Mutating a minibinder against a Nocardiopsis O-methyltransferase

The target was an O-methyltransferase from Nocardiopsis, possibly just one domain of the protein. The site lay mainly on helices near the start of its chain and on the neighbouring loops.

Target sequence: MTTPADIDLDLITHLYRTHRDDLARLRDQQRHHQQQADPTMTPQLDDLEAEITYLLLRHHQPRNVVEIGTYYGWSTTWILSALRDNGTGHLHSFDIVDHAPRHVPENLAGDRWTFTQGDVRAKVAHMPAHTDYLFIDAAHNGWFARWYIHHLLPTLCLIYTSDAADE

Starting minibinder, 73 residues long: MSPVVTLFASNGDRVDIMSGRPGPDGTVTYILYVFDRDNRLLIIAIYRTPADADVDDVLELLDFAVRVARRRR

This is the structural model for those sequences.
């Protein structure tokens, strides 16, 4: 059985309390990053997805995280911040466009981030042998869903997808 | 329309928090849909925050969601 784990409301509420000060600092950093990428945008509560991703990563402490879909690196910076704060873990990101490498701060990326430009289905050789956490923020279709279920879920501990993934 | 996040209460109820919509005078309105295990809609709740909400505002929203989910037991 390889279904995504349900996100527990009580757990997330507890994690928000536990990491309150870290989240406050990161929301301020997100506002700064957003100004560099799109200065007309303002940080909003609609970024709950990224904050919950940060919290789940802090909680689970994964070694290998895979991100499919980075665009300008919004979720990427939240994920890297979690790995930095954990002191362990590596992020493997994939996108057909190369915006994120130009916008993710180098000191945050450190030696914990590998970006591969291209369709992830054509770049399987760049995937880690085991994926502990999968983040998908890209358009979904039946072909892509069948691909990641077949190739990634047998080794995957957790999956989190954006709202575009439910088709 | 897709929720921003879907969370599950300990009693098995599902809480879908819908994307914040701009409200009057700079507030943001969130709509919470609570479903039971059979996917029956139990509650629709509305929560408003300042547009520049901080972590404490998010905690209050989550506490609100917990209270809403508990009322359906």
């Amino acid at each position: 059985m390889t279904t995504p784990a349900d996100i527990d409301l009580d757990l997330i509420t507890h994690l928000y309390r536990t990491h309150r000060d870290d989240l406050a600092r990161l929301r301020d950093q997100q506002r700064h990053h957003q100004q560099q990428a799109d200065p007309t945008m303002t940080p909003q509560l609609d970024d709950l997805e990224a904050e919950i991703t940060y919290l789940l990563l802090r909680h689970h402490q994964p070694r290998n995280v895979v991100e499919i879909g980075t665009y300008y690196g919004w979720s990427t910076t939240w994920i890297l911040s979690a790995l930095r704060d954990n002191g362990t873990g590596h992020l493997h990101s994939f996108d057909i466009v190369d915006h994120a490498p130009r916008h993710v701060p180098e000191n945050l990326a450190g030696d914990r981030w590998t970006f591969t430009q291209g369709d992830v289905r054509a770049k399987v050789a760049h995937m880690p042998a085991h994926t502990d956490y999968l983040f998908i923020d890209a358009a979904h279709n039946g072909w892509f869903a069948r691909w990641y279920i077949h190739h990634l879920l047998p080794t995957l501990c957790l999956i989190y997808t954006s709202d575009a993934a439910d088709e | 329309m897709s929720p921003v996040v879907t969370l599950f209460a300990s009693n098995g109820d599902r809480v879908d928090i819908m994307s914040g919509r701009p409200g009057p005078d700079g507030t943001v309105t969130y709509i919470l849909y609570v479903f039971d295990r059979d996917n029956r809609l139990l509650i629709i709740a509305i929560y408003r925050t300042p547009a520049d909400a901080d972590v404490d505002d998010v905690l209050e929203l989550l506490d609100f969601a917990v209270r809403v989910a508990r009322r359906r037991r």

All structures and outcomes here were computed, not measured, with each effect inferred by comparing predicted interfaces. Every mutation was made in the binder, and each mutant was built from, and judged against, the best design so far. At first that was the starting design, which had no reliably predicted position on the target.

The first mutant had arginine in place of Pro3 and glutamine in place of Ala53, and it underperformed in silico. Both positions lay in loops. Neither this mutant nor its parent docked convincingly, so contacts could not explain the difference, and the starting design was retained.

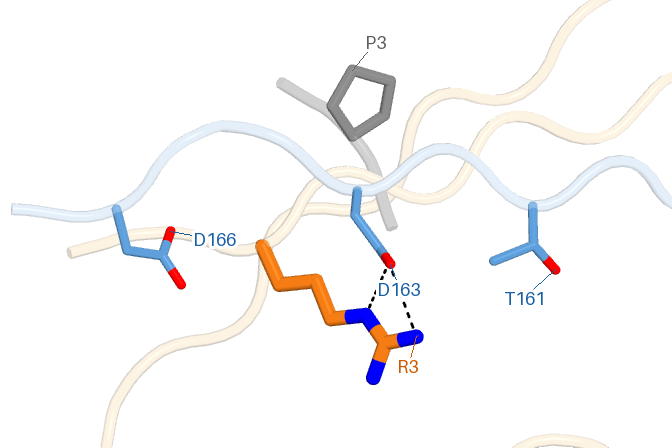
Arginine (orange) in place of Pro3 (gray), with target Thr161, Asp163 and Asp166 in blue. In every panel, a dashed line is a polar contact in that particular model; the discussion ignores those that don't recur across predictions.

With lysine in place of Ser19, predicted binding was greatly improved. The binder now took up a well-defined position, in which Lys19, on its second strand, lay against target Asp46 and formed a salt bridge with it. Lysine is long and positively charged, so it probably offered this acidic loop residue a partner that short, neutral serine could not. This mutant became the best design so far.

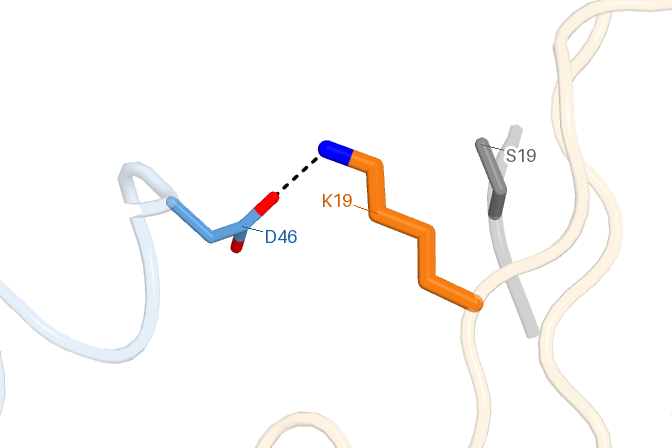
Lysine in place of Ser19, with target Asp46.

Aspartate in place of Ser2, together with histidine in place of Leu7, was predicted to be very harmful. Ser2 had made no consistent contact, but Leu7, on the first strand, had nestled against target Ile7 and Leu9. The mutant lost its defined placement. Polar histidine beside two greasy side chains was the likelier cause, although the mutations were not tested separately.

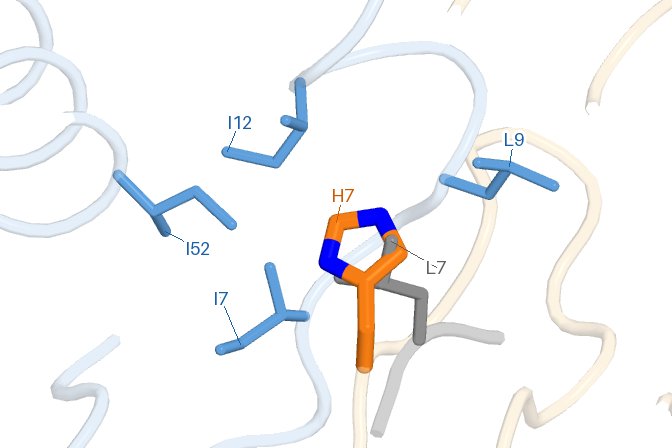
Histidine in place of Leu7, with target Ile7, Leu9, Ile12 and Ile52.

Next came leucine in place of Val5 and tryptophan in place of Ala9, which sharply reduced predicted binding. On the first strand, Val5 had rested against target Leu48 and Ile52, while Ala9 had only grazed target Leu9. Both replacements were hydrophobic but larger, so crowding may explain why no convincing complex emerged.

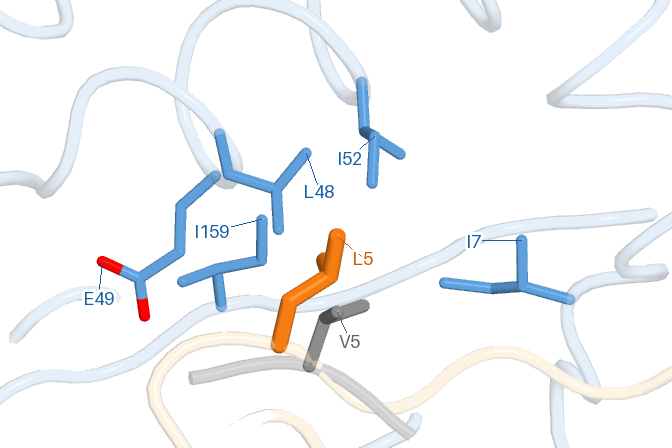
Leucine in place of Val5, with target Ile7, Leu48, Glu49 and Ile52.

A mutant with glycine in place of Lys19 and serine in place of Ala65 underperformed badly in silico. Glycine removed the side chain that had paired with target Asp46, and serine added a hydroxyl where the binder's helix had met target Leu9. The docking became uncertain again, consistent with the earlier gain from lysine, though serine may have contributed.

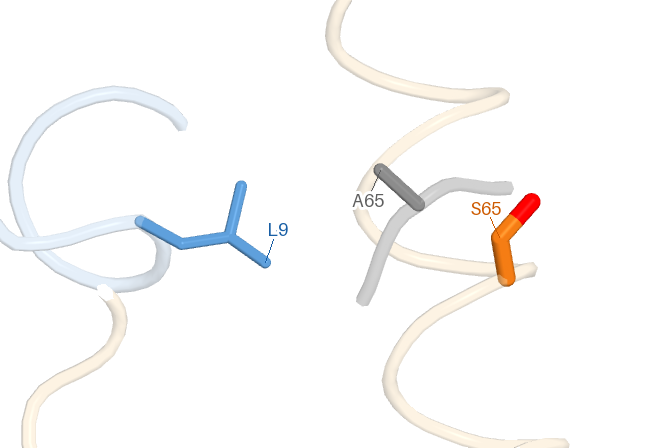
Serine in place of Ala65, with target Leu9.

Valine in place of Ala53 and glutamate in place of Asp56 left predicted binding much reduced. The backbone of Ala53 had hydrogen-bonded to target Arg27, and Asp56, on the helix, had formed a salt bridge with target Arg20. No clear binding mode remained. Glutamate kept the charge, so its extra length, or the effect of branched valine on the loop, may have spoiled the fit.

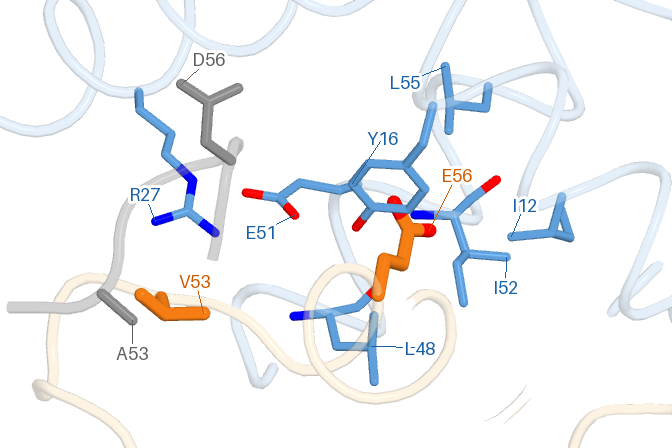
Glutamate in place of Asp56 and valine in place of Ala53, with target residues including Tyr16, Arg27 and Glu51.

The next mutant combined isoleucine in place of Val4, serine in place of Thr6 and proline in place of Ala53, and it outperformed the best design so far in silico. Each position kept its partners: Ile4 lay against target Asp46, Leu48 and Glu49, Ser6 brushed target Ile7, and Pro53 held the backbone hydrogen bond to target Arg27.

Elsewhere, binder Ile17 gained contact with target Leu48 and binder Asp52 formed a salt bridge with target Arg31, while Lys19 kept its salt bridge but lost its close packing. A larger side chain at position 4 or a loop stiffened by proline may have adjusted how the binder sat, but no single mutation could be credited. All three were carried forward alongside Lys19.

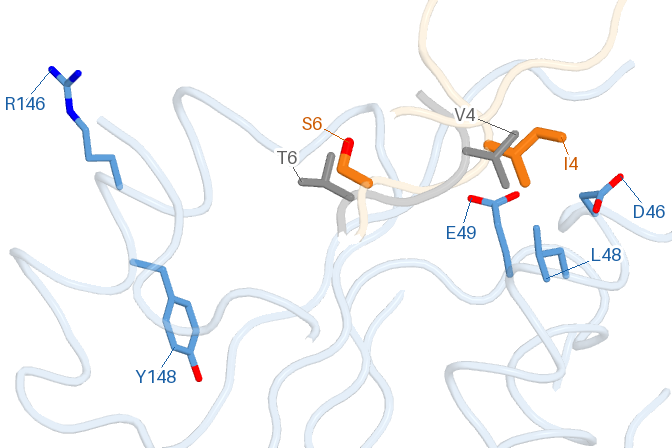
Isoleucine in place of Val4 and serine in place of Thr6, with target Asp46, Leu48 and Glu49.

Tyrosine in place of Asp63 and leucine in place of Ala65 were predicted to be strongly harmful as a pair. Tyrosine took away the charge that had paired with target Arg17, and leucine added bulk where alanine had touched target Leu9. Either change to the helix could have cost the binder its settled position.

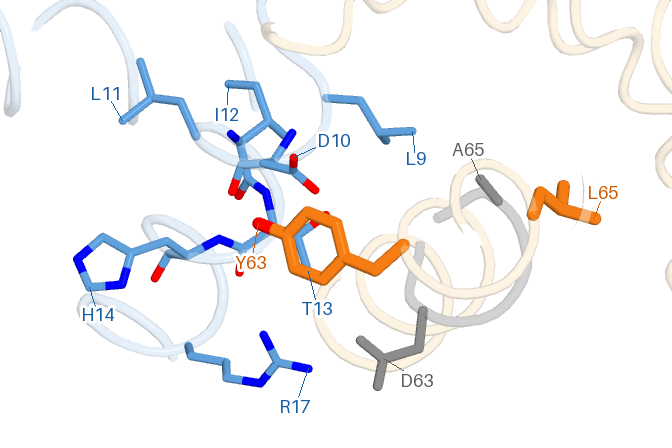
Tyrosine in place of Asp63 and leucine in place of Ala65, with target Leu9, Thr13 and Arg17.

Glutamine in place of Ala65, with no other mutation, greatly reduced predicted binding. Swapping the methyl group beside target Leu9 for a long, polar side chain was enough to leave the complex ill-defined. That suggested a snug, nonpolar spot, in keeping with the earlier mutants carrying serine or leucine there.

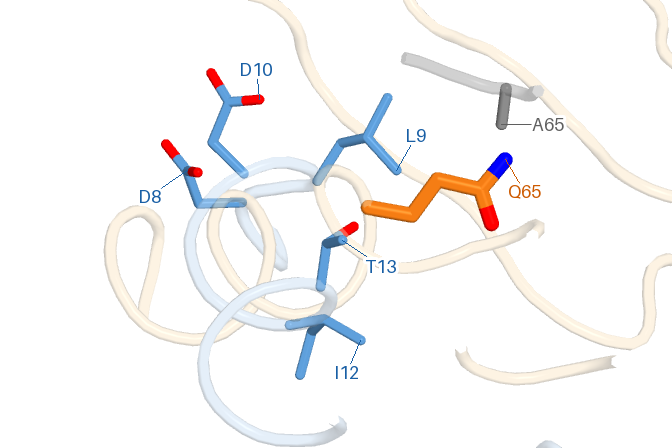
Glutamine in place of Ala65, with target Leu9, Ile12 and Thr13.

Threonine in place of Arg70 was predicted to be essentially harmless. Arginine had reached from the helix to form a salt bridge with target Asp10, whereas threonine made no lasting contact. That bridge apparently added little, as is common for charge pairs exposed to water. With no clear gain, Arg70 stayed.

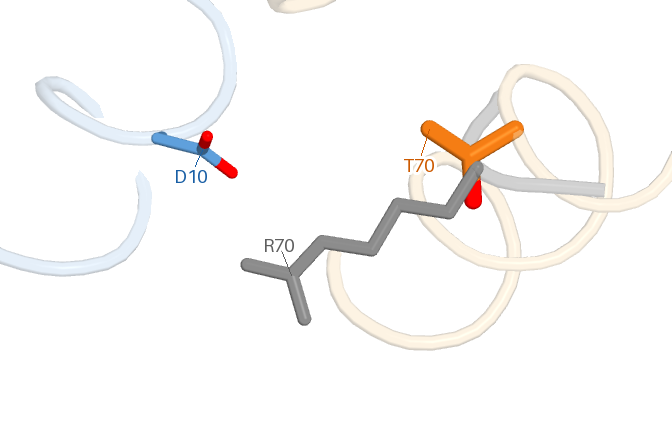
Threonine in place of Arg70, with target Asp10.

With asparagine in place of Phe8, isoleucine in place of Ala65 and tryptophan in place of Ala69, the binder underperformed by a wide margin in silico. It still docked. Asn8 kept the backbone hydrogen bonds to target Ile7 and Leu9 and added a hydrogen bond to target Asp6. Ile65 still touched target Leu9, but Trp69 lost alanine's faint contact with that residue.

Farther away, binder Val55 lost target Tyr16, and binder Lys19 regained its packing against target Asp46. Binder Asp52 gained a salt bridge with target Arg27 but also approached the like charge of target Asp47. Added bulk on the helix may have shifted the binder unfavourably despite these new contacts.

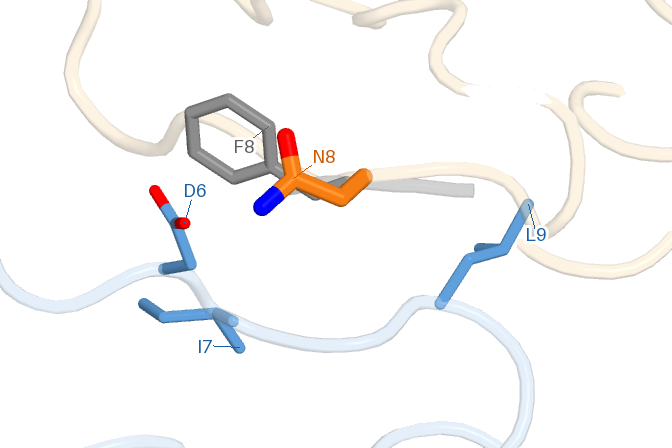
Asparagine in place of Phe8, with target Asp6, Ile7 and Leu9.

Tyrosine in place of Leu7, isoleucine in place of Phe8 and glutamate in place of Asp63 together reduced predicted binding severely. The mutations altered both the strand running beside target Asp6, Ile7 and Leu9 and the acidic partner of target Arg17, and the binder could no longer be placed reliably. As with histidine earlier, a larger, more polar ring at position 7 was a plausible but unproven cause.

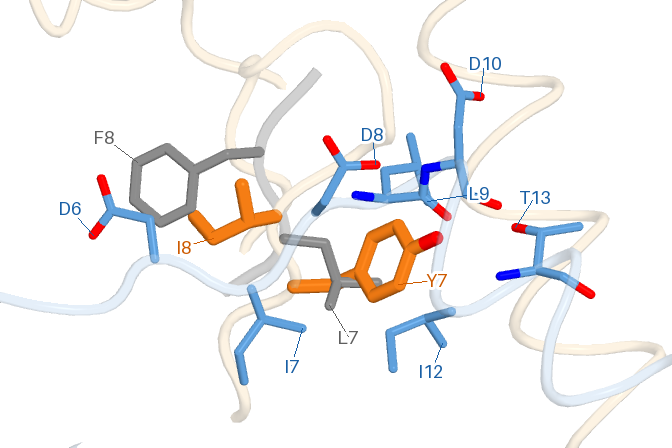
Isoleucine in place of Phe8 and tyrosine in place of Leu7, with target Asp6, Ile7, Leu9 and Ile12.

Leucine in place of Val15 plus glutamine in place of Val55 was predicted to be very harmful. Val15, on the second strand, had only skimmed target Leu9, but Val55 had tucked in among target Tyr16, Arg20, Leu23 and Ala24. A polar amide probably suited that largely nonpolar patch poorly, though Leu15 may also have helped unsettle the docking.

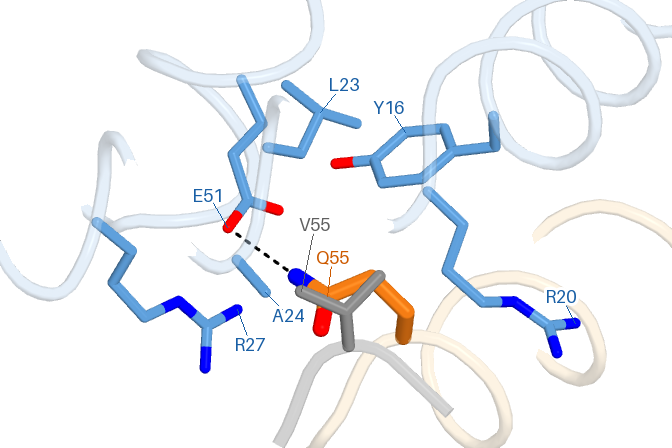
Glutamine in place of Val55, with target Tyr16, Arg20, Leu23 and Ala24.

Another mutant carried valine in place of Ala9, leucine in place of Val15 and glutamate in place of Leu62, and it underperformed heavily in silico. The first two positions had made only glancing contact with target Leu9, while Leu62 had pressed against target Thr13 and Tyr16. Burying a charge between helices is costly, making glutamate a reasonable suspect for the loss of a defined complex, although both other positions also gained bulk.

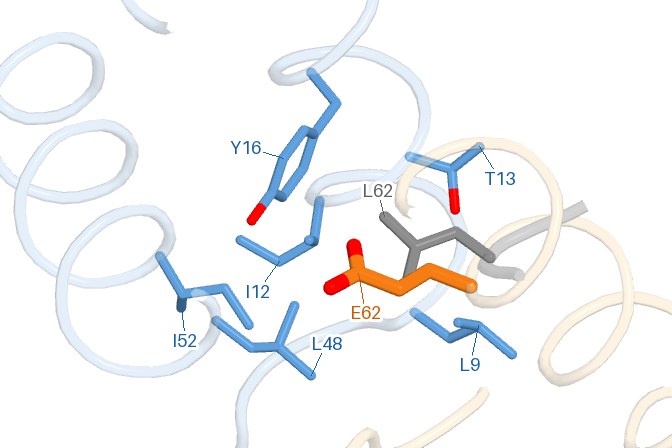
Glutamate in place of Leu62, with target Ile12, Thr13 and Tyr16.

With leucine in place of Phe8, phenylalanine in place of Leu62 and isoleucine in place of Arg70, predicted binding was greatly reduced. No dependable arrangement emerged. Losing the salt bridge to target Asp10 had already been tolerated, so suspicion fell more on a rigid ring crowding target Thr13 and Tyr16, or on the changed side chain beside target Asp6.

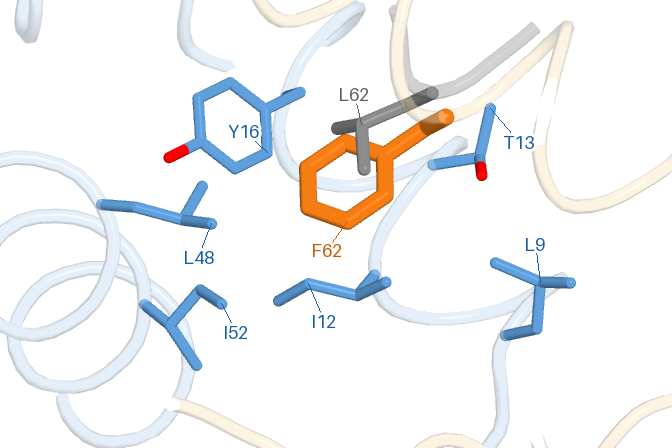
Phenylalanine in place of Leu62, with target Ile12, Thr13 and Tyr16.

The combination of tyrosine in place of Ile4, phenylalanine in place of Pro53 and alanine in place of Leu59 was predicted to be highly harmful. It put large rings at positions that had met target Leu48 and Arg27, and it trimmed a leucine that had covered target Tyr16 and Arg17. Crowding, a looser loop or lost packing could each explain why the binder's position became uncertain.

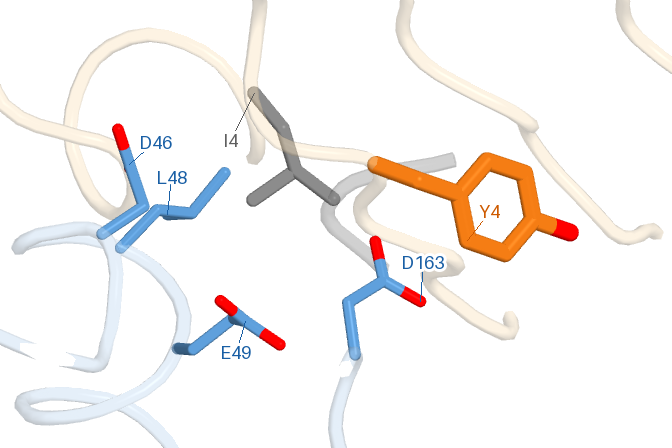
Tyrosine in place of Ile4, with target Asp46, Leu48 and Glu49.

Glutamate in place of Ile43 and isoleucine in place of Val55 improved predicted binding. Position 43, on the fourth strand, had no consistent target contact before or after. Ile55 met the same target residues as valine had, Tyr16, Arg20, Leu23 and Ala24, and its extra carbon may have filled that patch more fully. An indirect effect of Glu43 could not be excluded, and both mutations joined the best design so far.

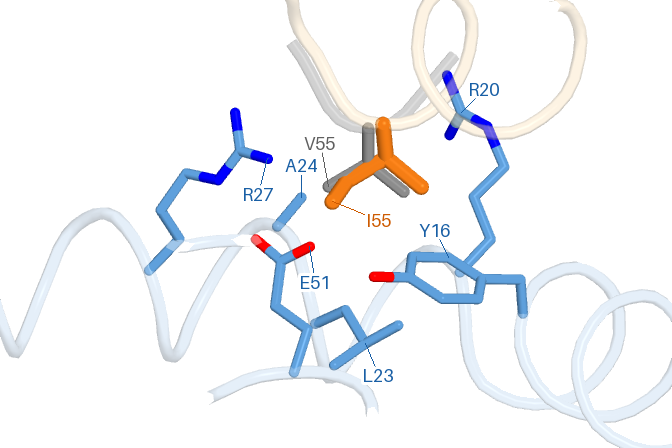
Isoleucine in place of Val55, with target Tyr16, Arg20, Leu23 and Ala24.

Arginine in place of Phe8, valine in place of Leu42 and glutamate in place of Asp63 left predicted binding roughly unchanged. Arg8 preserved the backbone hydrogen bonds to target Ile7 and Leu9 and added a salt bridge with target Asp6. Glu63 still paired with target Arg17, and position 42 stayed out of the interface. However, binder Leu59 lost target Tyr16 and binder Arg70 lost target Asp10. Gains and losses may have cancelled, and the mutations were not kept.

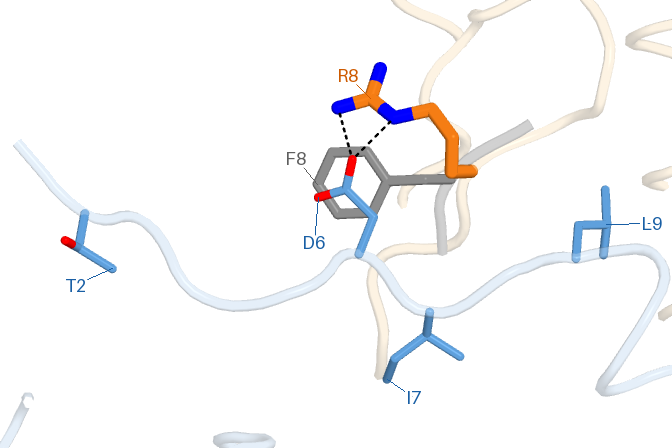
Arginine in place of Phe8, with target Thr2, Asp6, Ile7 and Leu9.

The best design overall therefore differed from the start by Ile4, Ser6, Lys19, Glu43, Pro53 and Ile55. It far outperformed the starting design in silico, and its interface was predicted with confidence.

Final sequence: MSPIVSLFASNGDRVDIMKGRPGPDGTVTYILYVFDRDNRLLEIAIYRTPADPDIDDVLELLDFAVRVARRRR

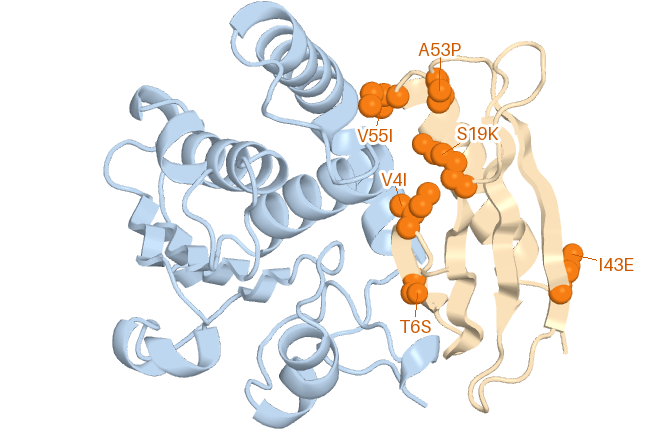
The final complex, with the target in pale blue, the binder in pale orange and the side chains that differ from the start as orange spheres.

The predictions favoured, most clearly, lysine at binder position 19 opposite target Asp46, the only gain traced to a single mutation. Around it they favoured aliphatic side chains on the strands: Ile4, Val5 and Ile17 around target Leu48, and Leu7 against target Ile7 and Leu9. Binder position 8 bonded to that target loop through its backbone, with phenylalanine or arginine in comparably performing designs.

Along the binder's helix, the favoured pattern was Ile55, Val58, Leu59 and Leu62 around target Tyr16, with small Ala65 and Val66 against target Leu9. Acidic binder residues at 52, 56 and 63 matched target Arg31, Arg20 and Arg17, respectively, and the backbone of Pro53 engaged target Arg27. The salt bridge from binder Arg70 appeared dispensable.

The clearest thing to avoid was replacing Ala65, since glutamine alone was predicted to be very harmful and every other mutant altered there also fared poorly. On the less direct evidence of combined mutations, the predictions also disfavoured removing Lys19, putting polar or charged side chains at 7, 55 or 62, and adding large rings to the closely packed face of the binder.